An aspartate lies at the end of a cysteine-bearing loop in the target, a cytoplasmic protein from Bacillota. The starting nanobody covered this loop and paired its CDR3 backbone with a strand near the target's C-terminus. All structures and binding outcomes described here were computed, and none was tested by experiment.

Target sequence: MSNKDIDLVKAKEHSAHNRQSLTTEQVCGCFFCQRIFDSKEIAWSDDDDTAMCPYCGIDAVIGESSGLPITKQFLRSMREYWFTESE

Starting nanobody: ELQLVESGGGLVQAGGSLTVSCAASGRTISDYILGWSRQAPGKERELVAVIKEDGTTNYADTVKGRFTISRDNAKNTLYLQMNSLKPEDTAMYYCAAILRGFRYIVYWGQGTQVTVSG

Modelled complex:
């Protein structure tokens, strides 16, 4: 995959089953509510290893450990791809 | 298709209380994540409260302890109780519903204006 292109489909893989990748203190972002926050703010489910956003509760969290740019612009691109707005 | 209509906005003095409502039609809301967002002039829209299908809630720090989100699946209605209102809470308040799936589908209402004076 080109360093100039970020595959948004592959990027979403980092928003599931990500407990181990988010154990290191790092910057995280939610691609639904587009807030950027420290991984320490994540409240983990006992039964699940997938992060939920501490601000909106949606399982749309990615962290720097993924190699993805945790920026407002990237989070907006992910939002537009993975969340379909109804008319 | 799901449609959302907000009501209950208005002018209120600082320190006062107001309830805004969101009536849903077209589909039942029981399977949806529901929320309230707000947008003040010159600012980006921000989520203020979310209530999930199982009743679990989340609040923005700026409203925590003052605002309460609730849902009534039997009446197909979402509520936001706003207490201890501040001028900074002045905004257009939008109801949202999110349907989980491969891609999540987001539905928005048209908004109701809340203006806090004083």
């Amino acid at each position: 995959m080109s360093n100039k292109d970020i595959d948004l489909v592959k990027a979403k893989e980092h928003s599931a089953h990500n407990r181990q990748s988010l154990t290191t203190e790092q910057v995280c972002g939610c691609f639904f509510c587009q807030r950027i926050f420290d991984s320490k703010e994540i409240a983990w489910s006992d039964d699940d290893d997938t992060a939920m956003c501490p601000y909106c509760g949606i399982d749309a969290v990615i962290g720097e450990s993924s190699g993805l740019p945790i920026t407002k612009q990237f989070l907006r691109s992910m939002r537009e791809y993975w969340f379909t707005e109804s008319e | 298709e799901l449609q959302l209509v907000e009501s209950g906005g208005g002018l209120v003095q600082a320190g006062g209380s107001l309830t805004v409502s969101c009536a849903a039609s077209g589909r039942t809301i029981s399977d949806y994540i529901l929320g309230w967002s707000r947008q003040a002039p010159g600012k980006e829209r921000e989520l203020v409260a979310v209530i999930k299908e199982d009743g679990t809630t989340n609040y923005a720090d700026t409203v925590k302890g003052r605002f309460t989100i609730s849902r009534d699946n039997a009446k197909n209605t979402l509520y936001l109780q706003m207490n201890s209102l501040k001028p900074e809470d002045t905004a257009m308040y939008y109801c949202a519903a999110i349907l989980r799936g491969f891609r999540y589908i987001v539905y928005w209402g048209q908004g109701t204006q809340v203006t806090v004076s004083g």

Residues are numbered sequentially along each chain, without an antibody numbering scheme. Each step made replacements in the best design so far and was compared with it.

## Step 1: R100N

R100N replaced a CDR3 arginine that formed a salt bridge with target D59. The predicted binding call was a large loss. The nanobody could no longer be placed reliably, suggesting that a short, neutral amide could not substitute for the charge pair.

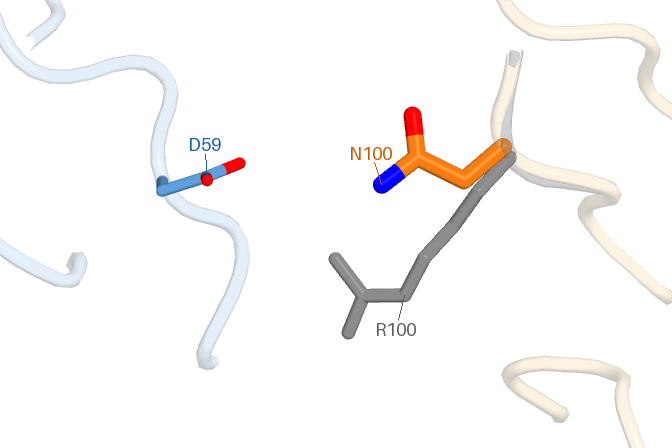
R100N beside target D59, with the old side chain in gray, the new one in orange and the target in blue. The close-ups each come from a single predicted structure, whose polar contacts are dashed; only those that persist from model to model count as bonds in the text.

## Step 2: V106I

V106I enlarged a CDR3 residue that lay against target F83 and E85 and shared backbone hydrogen bonds with T84 and S86. The computed outcome was a gain in binding, and V106I was carried forward. Isoleucine kept those contacts, while binder N58 gained a hydrogen bond to the target P54 backbone. The extra carbon may have improved the fit.

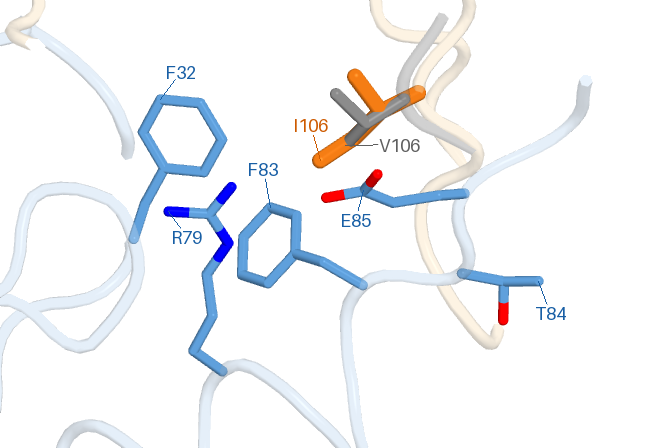
V106I with target F32, F83, T84 and E85.

## Step 3: Y104V/I106Y

Y104V/I106Y changed both strand-pairing residues, each of which touched target F83; binder Y104 also hydrogen-bonded to target D59. Afterward, the predicted affinity was much lower. No dependable bound arrangement emerged. Loss of the hydrogen bond, crowding by the new ring, or both could have been responsible.

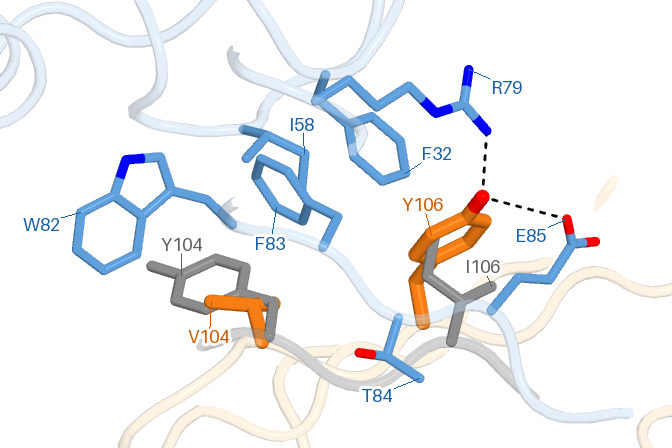
Y104V/I106Y with target F32, I58 and W82 through E85.

## Step 4: T56I

T56I altered a CDR2 residue with no persistent target contact. The modelled binding call was a large loss. Isoleucine made no lasting contact either, but binder K52 lost its hydrogen bond to the target G57 backbone, pointing to an indirect disturbance of CDR2.

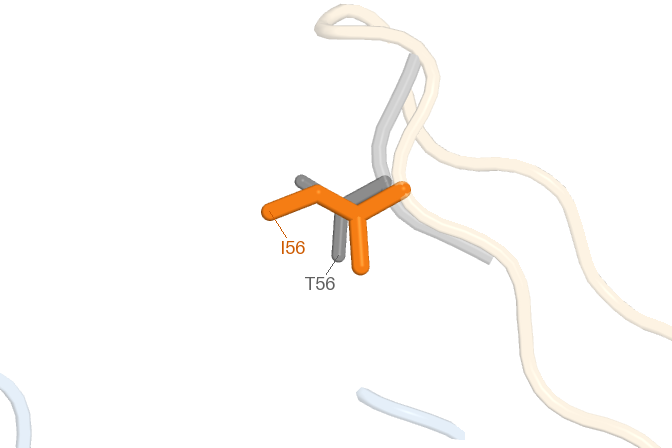
T56I, with no target residue near enough to be drawn.

## Step 5: Y59F/Y107N

Y59F/Y107N replaced a CDR2 tyrosine that grazed target Y55 and a CDR3 tyrosine that rested on target S86. The predicted outcome was a loss of binding. Binder F59 still grazed Y55, and N107 kept contact with S86 while adding a hydrogen bond to it. These contacts did not explain the decline.

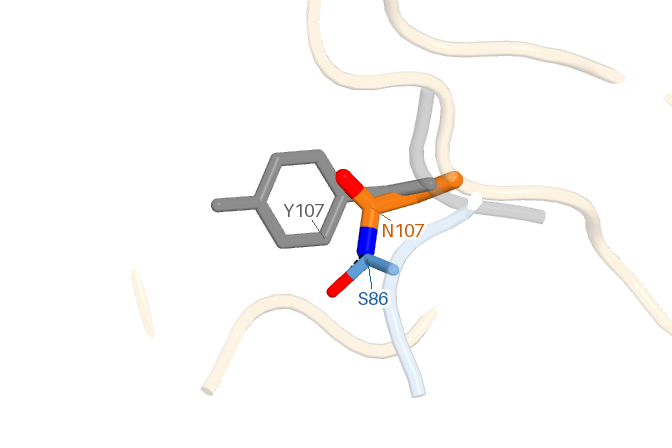
Y107N beside target S86.

## Step 6: V50I/R100E

V50I/R100E changed a CDR2 valine touching target C56 and the arginine paired with target D59. The computed affinity was then much lower. Binder I50 touched target I58 instead, and E100 had no stable partner. Reversing the charge near an aspartate was a likely cause, consistent with step 1, although V50I may have contributed.

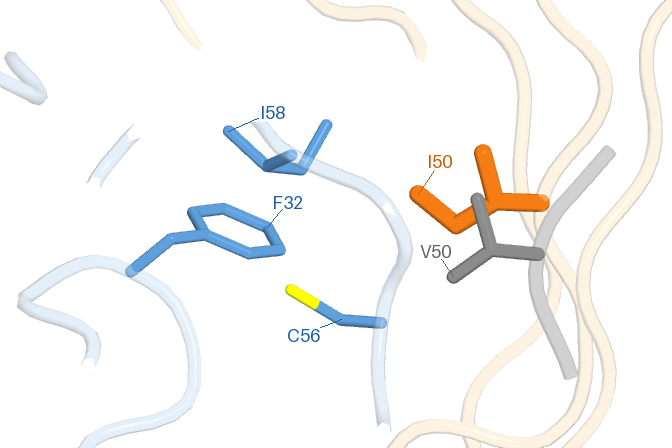
V50I with target F32, C56 and I58.

## Step 7: N58F

N58F replaced a CDR2 asparagine that hydrogen-bonded to the target P54 backbone and touched Y55 and C56. The predicted binding call was a gain, and the replacement was kept. Phenylalanine lay across target P54, Y55, C56 and G57. Its broad ring probably offered this loop more in packing than was lost with the hydrogen bond.

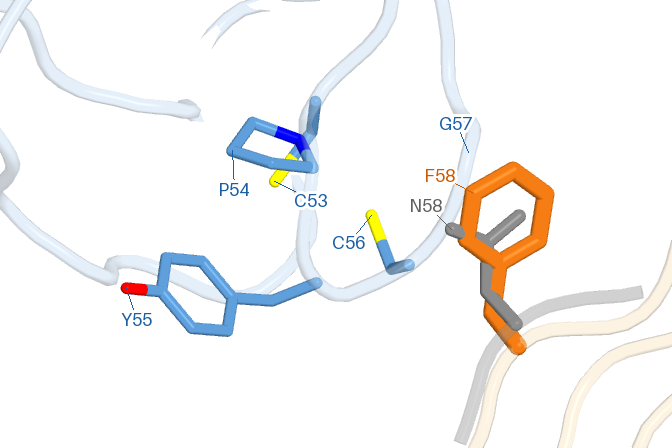
N58F with the target loop from C53 to G57.

## Step 8: K52V/Y104L

K52V/Y104L replaced the lysine hydrogen-bonded to the target G57 backbone and the tyrosine hydrogen-bonded to target D59. The modelled outcome was a large loss of binding. Valine scarcely reached G57, while leucine retained the strand pairing and contact with target F83. Neither nonpolar side chain could supply the former hydrogen bond, and either omission may have mattered.

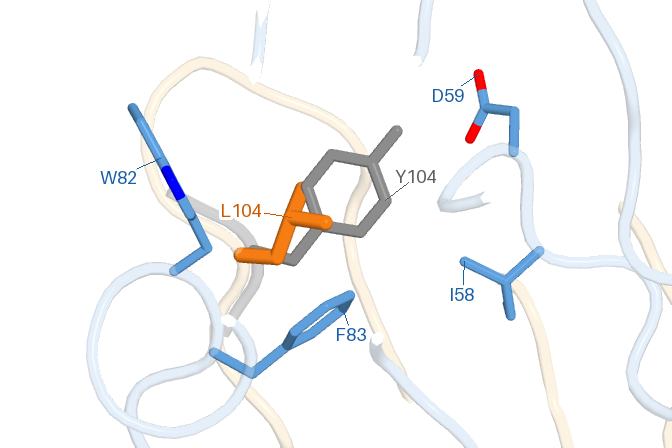
Y104L with target I58, D59, W82 and F83.

## Step 9: Y104N

Y104N changed only the tyrosine that linked target D59 and F83. After this replacement, the expected affinity was lower. Asparagine preserved the F83 contact and the backbone bonds with target W82 and T84, but not the bond to D59. Although polar, it was probably too short to span the gap.

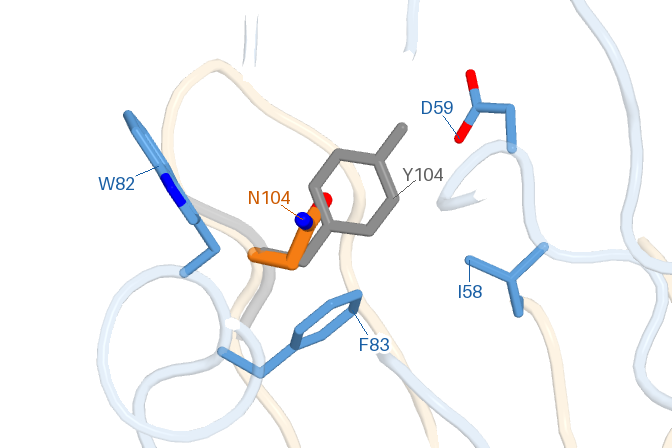
Y104N with target I58, D59, W82 and F83.

## Step 10: K52R/F58N

K52R/F58N exchanged the lysine bonded to target G57 and reverted the phenylalanine covering target P54 through G57. The computed binding call was a loss. Arginine leaned on target M52 without bonding to G57, and asparagine touched only C56 and G57. Reduced loop coverage fitted step 7, though the missing hydrogen bond could also have counted.

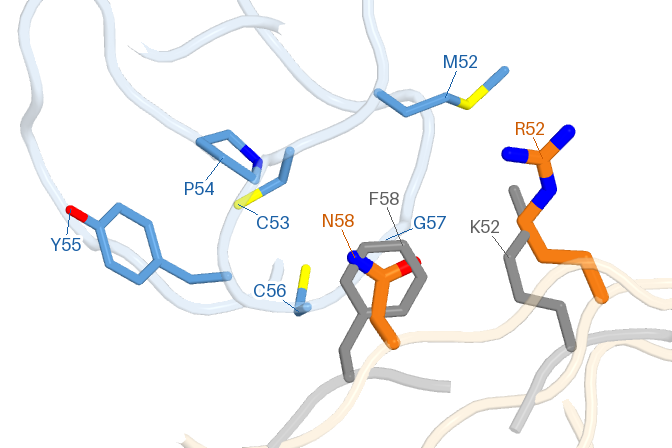
K52R/F58N with target M52 through G57.

## Step 11: Y104K/Y107V

Y104K/Y107V replaced the tyrosine bonded to target D59 and the one resting on target S86. The predicted outcome was a large loss of binding. Lysine maintained the strand pairing but formed no bond with D59, despite its complementary charge. Valine only brushed S86, and binder R103 lost its hydrogen bond to target Y81, so the cost may have been shared.

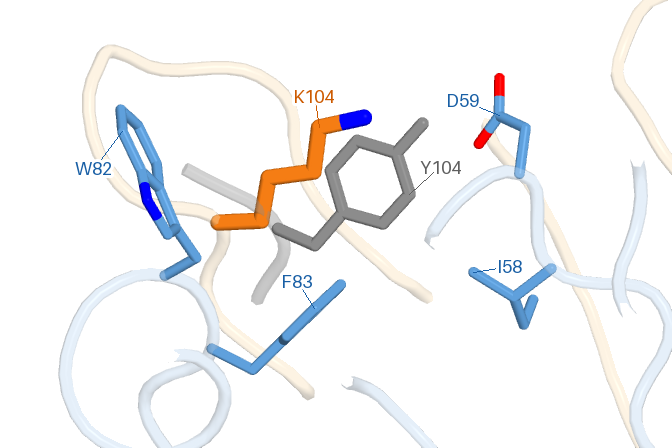
Y104K with target I58, D59, W82 and F83.

## Step 12: Y104H

Y104H put a smaller ring in place of the tyrosine contacting target D59 and F83. The modelled affinity was lower as a result. Histidine kept the backbone bonds and F83 contact but missed D59, suggesting that an aromatic ring was insufficient without the reach of tyrosine's hydroxyl.

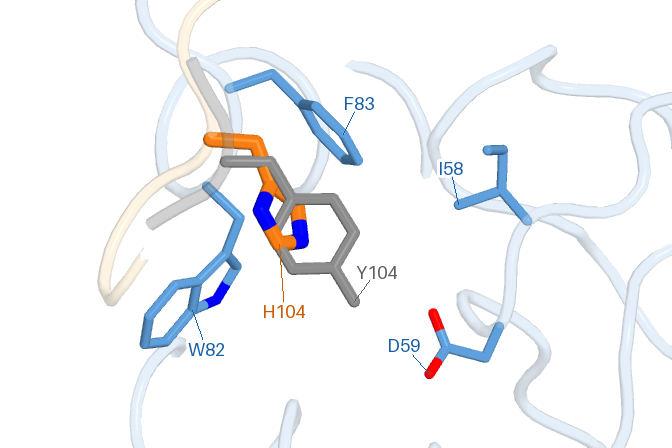
Y104H with target I58, D59, W82 and F83.

## Step 13: F102Y/I105K

F102Y/I105K changed two CDR3 residues, a phenylalanine lying on target W82 and an isoleucine in marginal contact with target T84 and S86. The predicted binding call was a gain, and both replacements were retained. Tyrosine stayed on W82, lysine lay against S86 and hydrogen-bonded to it, and binder R103 gained contact with T84. Closer engagement of the target's tail plausibly helped, but neither replacement was tested alone.

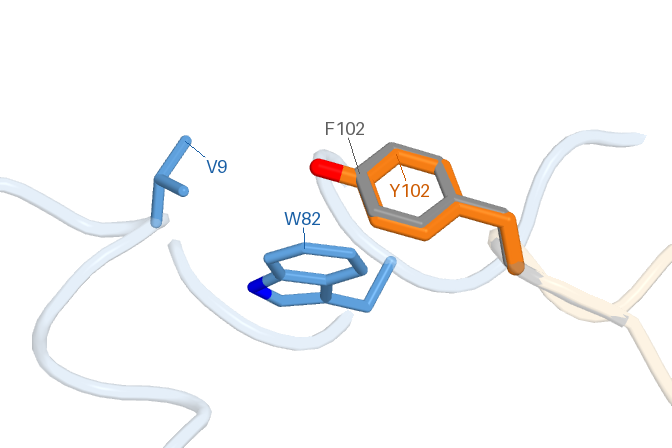
F102Y with target V9 and W82.

## Step 14: F58P/I106V

F58P/I106V replaced the ring covering target P54 through G57 and the isoleucine that now touched target F32 and F83. The computed outcome was a large loss of binding. Proline reached only Y55 and C56, and valine lost F32 while keeping F83 and the strand pairing. Thinner packing at both sites apparently outweighed a new backbone hydrogen bond between binder Y104 and target T84.

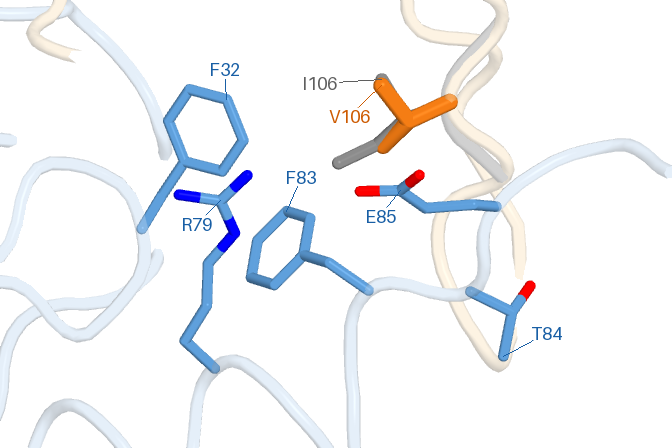
I106V with target F32, F83, T84 and E85.

## Step 15: I33V/F58E

I33V/F58E shortened a CDR1 residue touching target I58 and made the position covering target P54 through G57 acidic. Afterward, the expected affinity was much lower. The complex was too uncertain for contacts to be assigned. Glutamate may have been poorly tolerated on the uncharged stretch of loop, although its effect could not be separated from that of I33V.

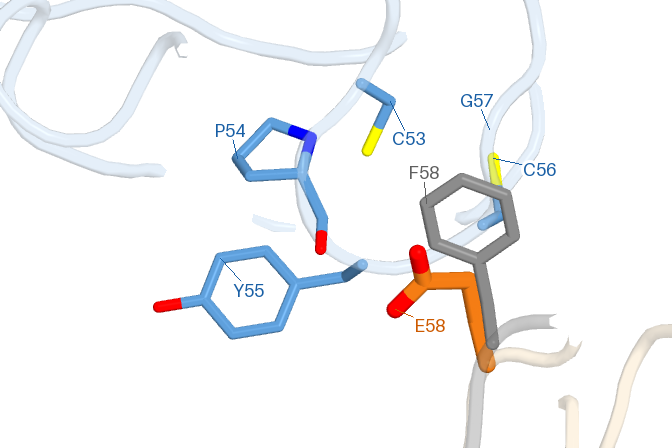
F58E with target C53 through G57.

## Step 16: R103S

R103S removed a CDR3 arginine that hydrogen-bonded to target Y81 and lay along Y81, W82 and T84. The modelled binding call was a large loss. Serine retained only W82. Binder L47 gained contact with target F32, and binder D61 formed a salt bridge with target R35, but these seemingly could not compensate for the long side chain.

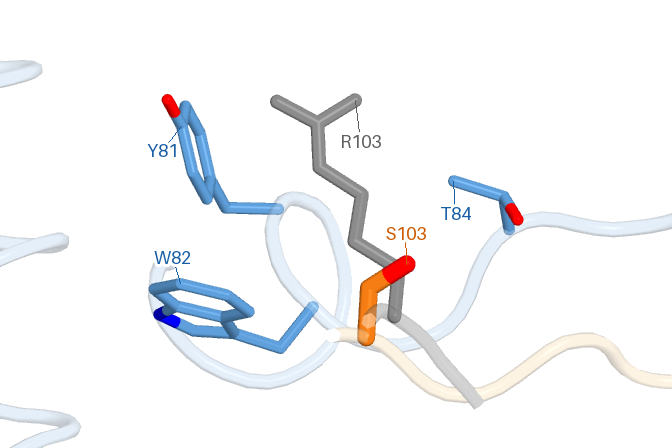
R103S with target Y81, W82 and T84.

## The resulting design

The best design overall arose in step 13 and carried N58F/F102Y/I105K/V106I. Its interface was modelled with confidence, and its predicted binding was much better than that of the starting nanobody.

Final sequence: ELQLVESGGGLVQAGGSLTVSCAASGRTISDYILGWSRQAPGKERELVAVIKEDGTTFYADTVKGRFTISRDNAKNTLYLQMNSLKPEDTAMYYCAAILRGYRYKIYWGQGTQVTVSG

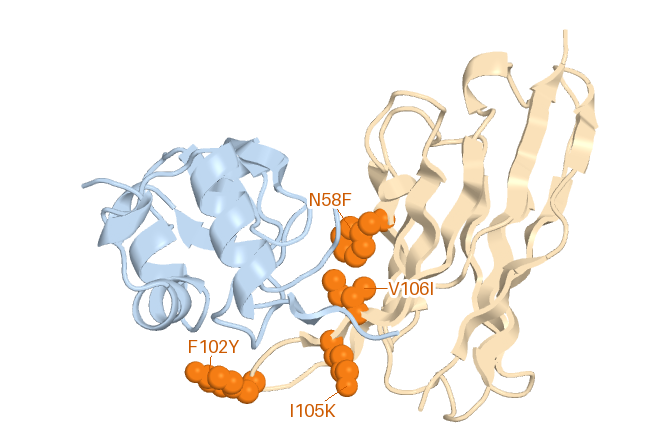
The final complex, with the target in pale blue, the nanobody in pale orange and the side chains of N58F/F102Y/I105K/V106I as orange spheres.

## What the target favored

The predictions favored a CDR3 that paired with the target's C-terminal strand through binder positions 104 and 106 and engaged target D59 through R100 and Y104. Backbone pairing alone appeared insufficient, since it survived in several poorer designs. Arginine was preferred over serine at binder position 103, along target Y81 and W82, and isoleucine over valine at 106, beside target F32 and F83. Binder Y102 and K105 were supported only as a pair.

On the cysteine-bearing loop, the predictions favored a broad aromatic side chain at binder position 58, with binder K52 bonded to the target G57 backbone. They argued against neutralizing R100, replacing Y104, or putting isoleucine at binder position 56 despite its lack of steady contact. Glutamate at binder position 100, proline or glutamate at 58, and tyrosine at 106 also looked best avoided, although each was tried only alongside another replacement.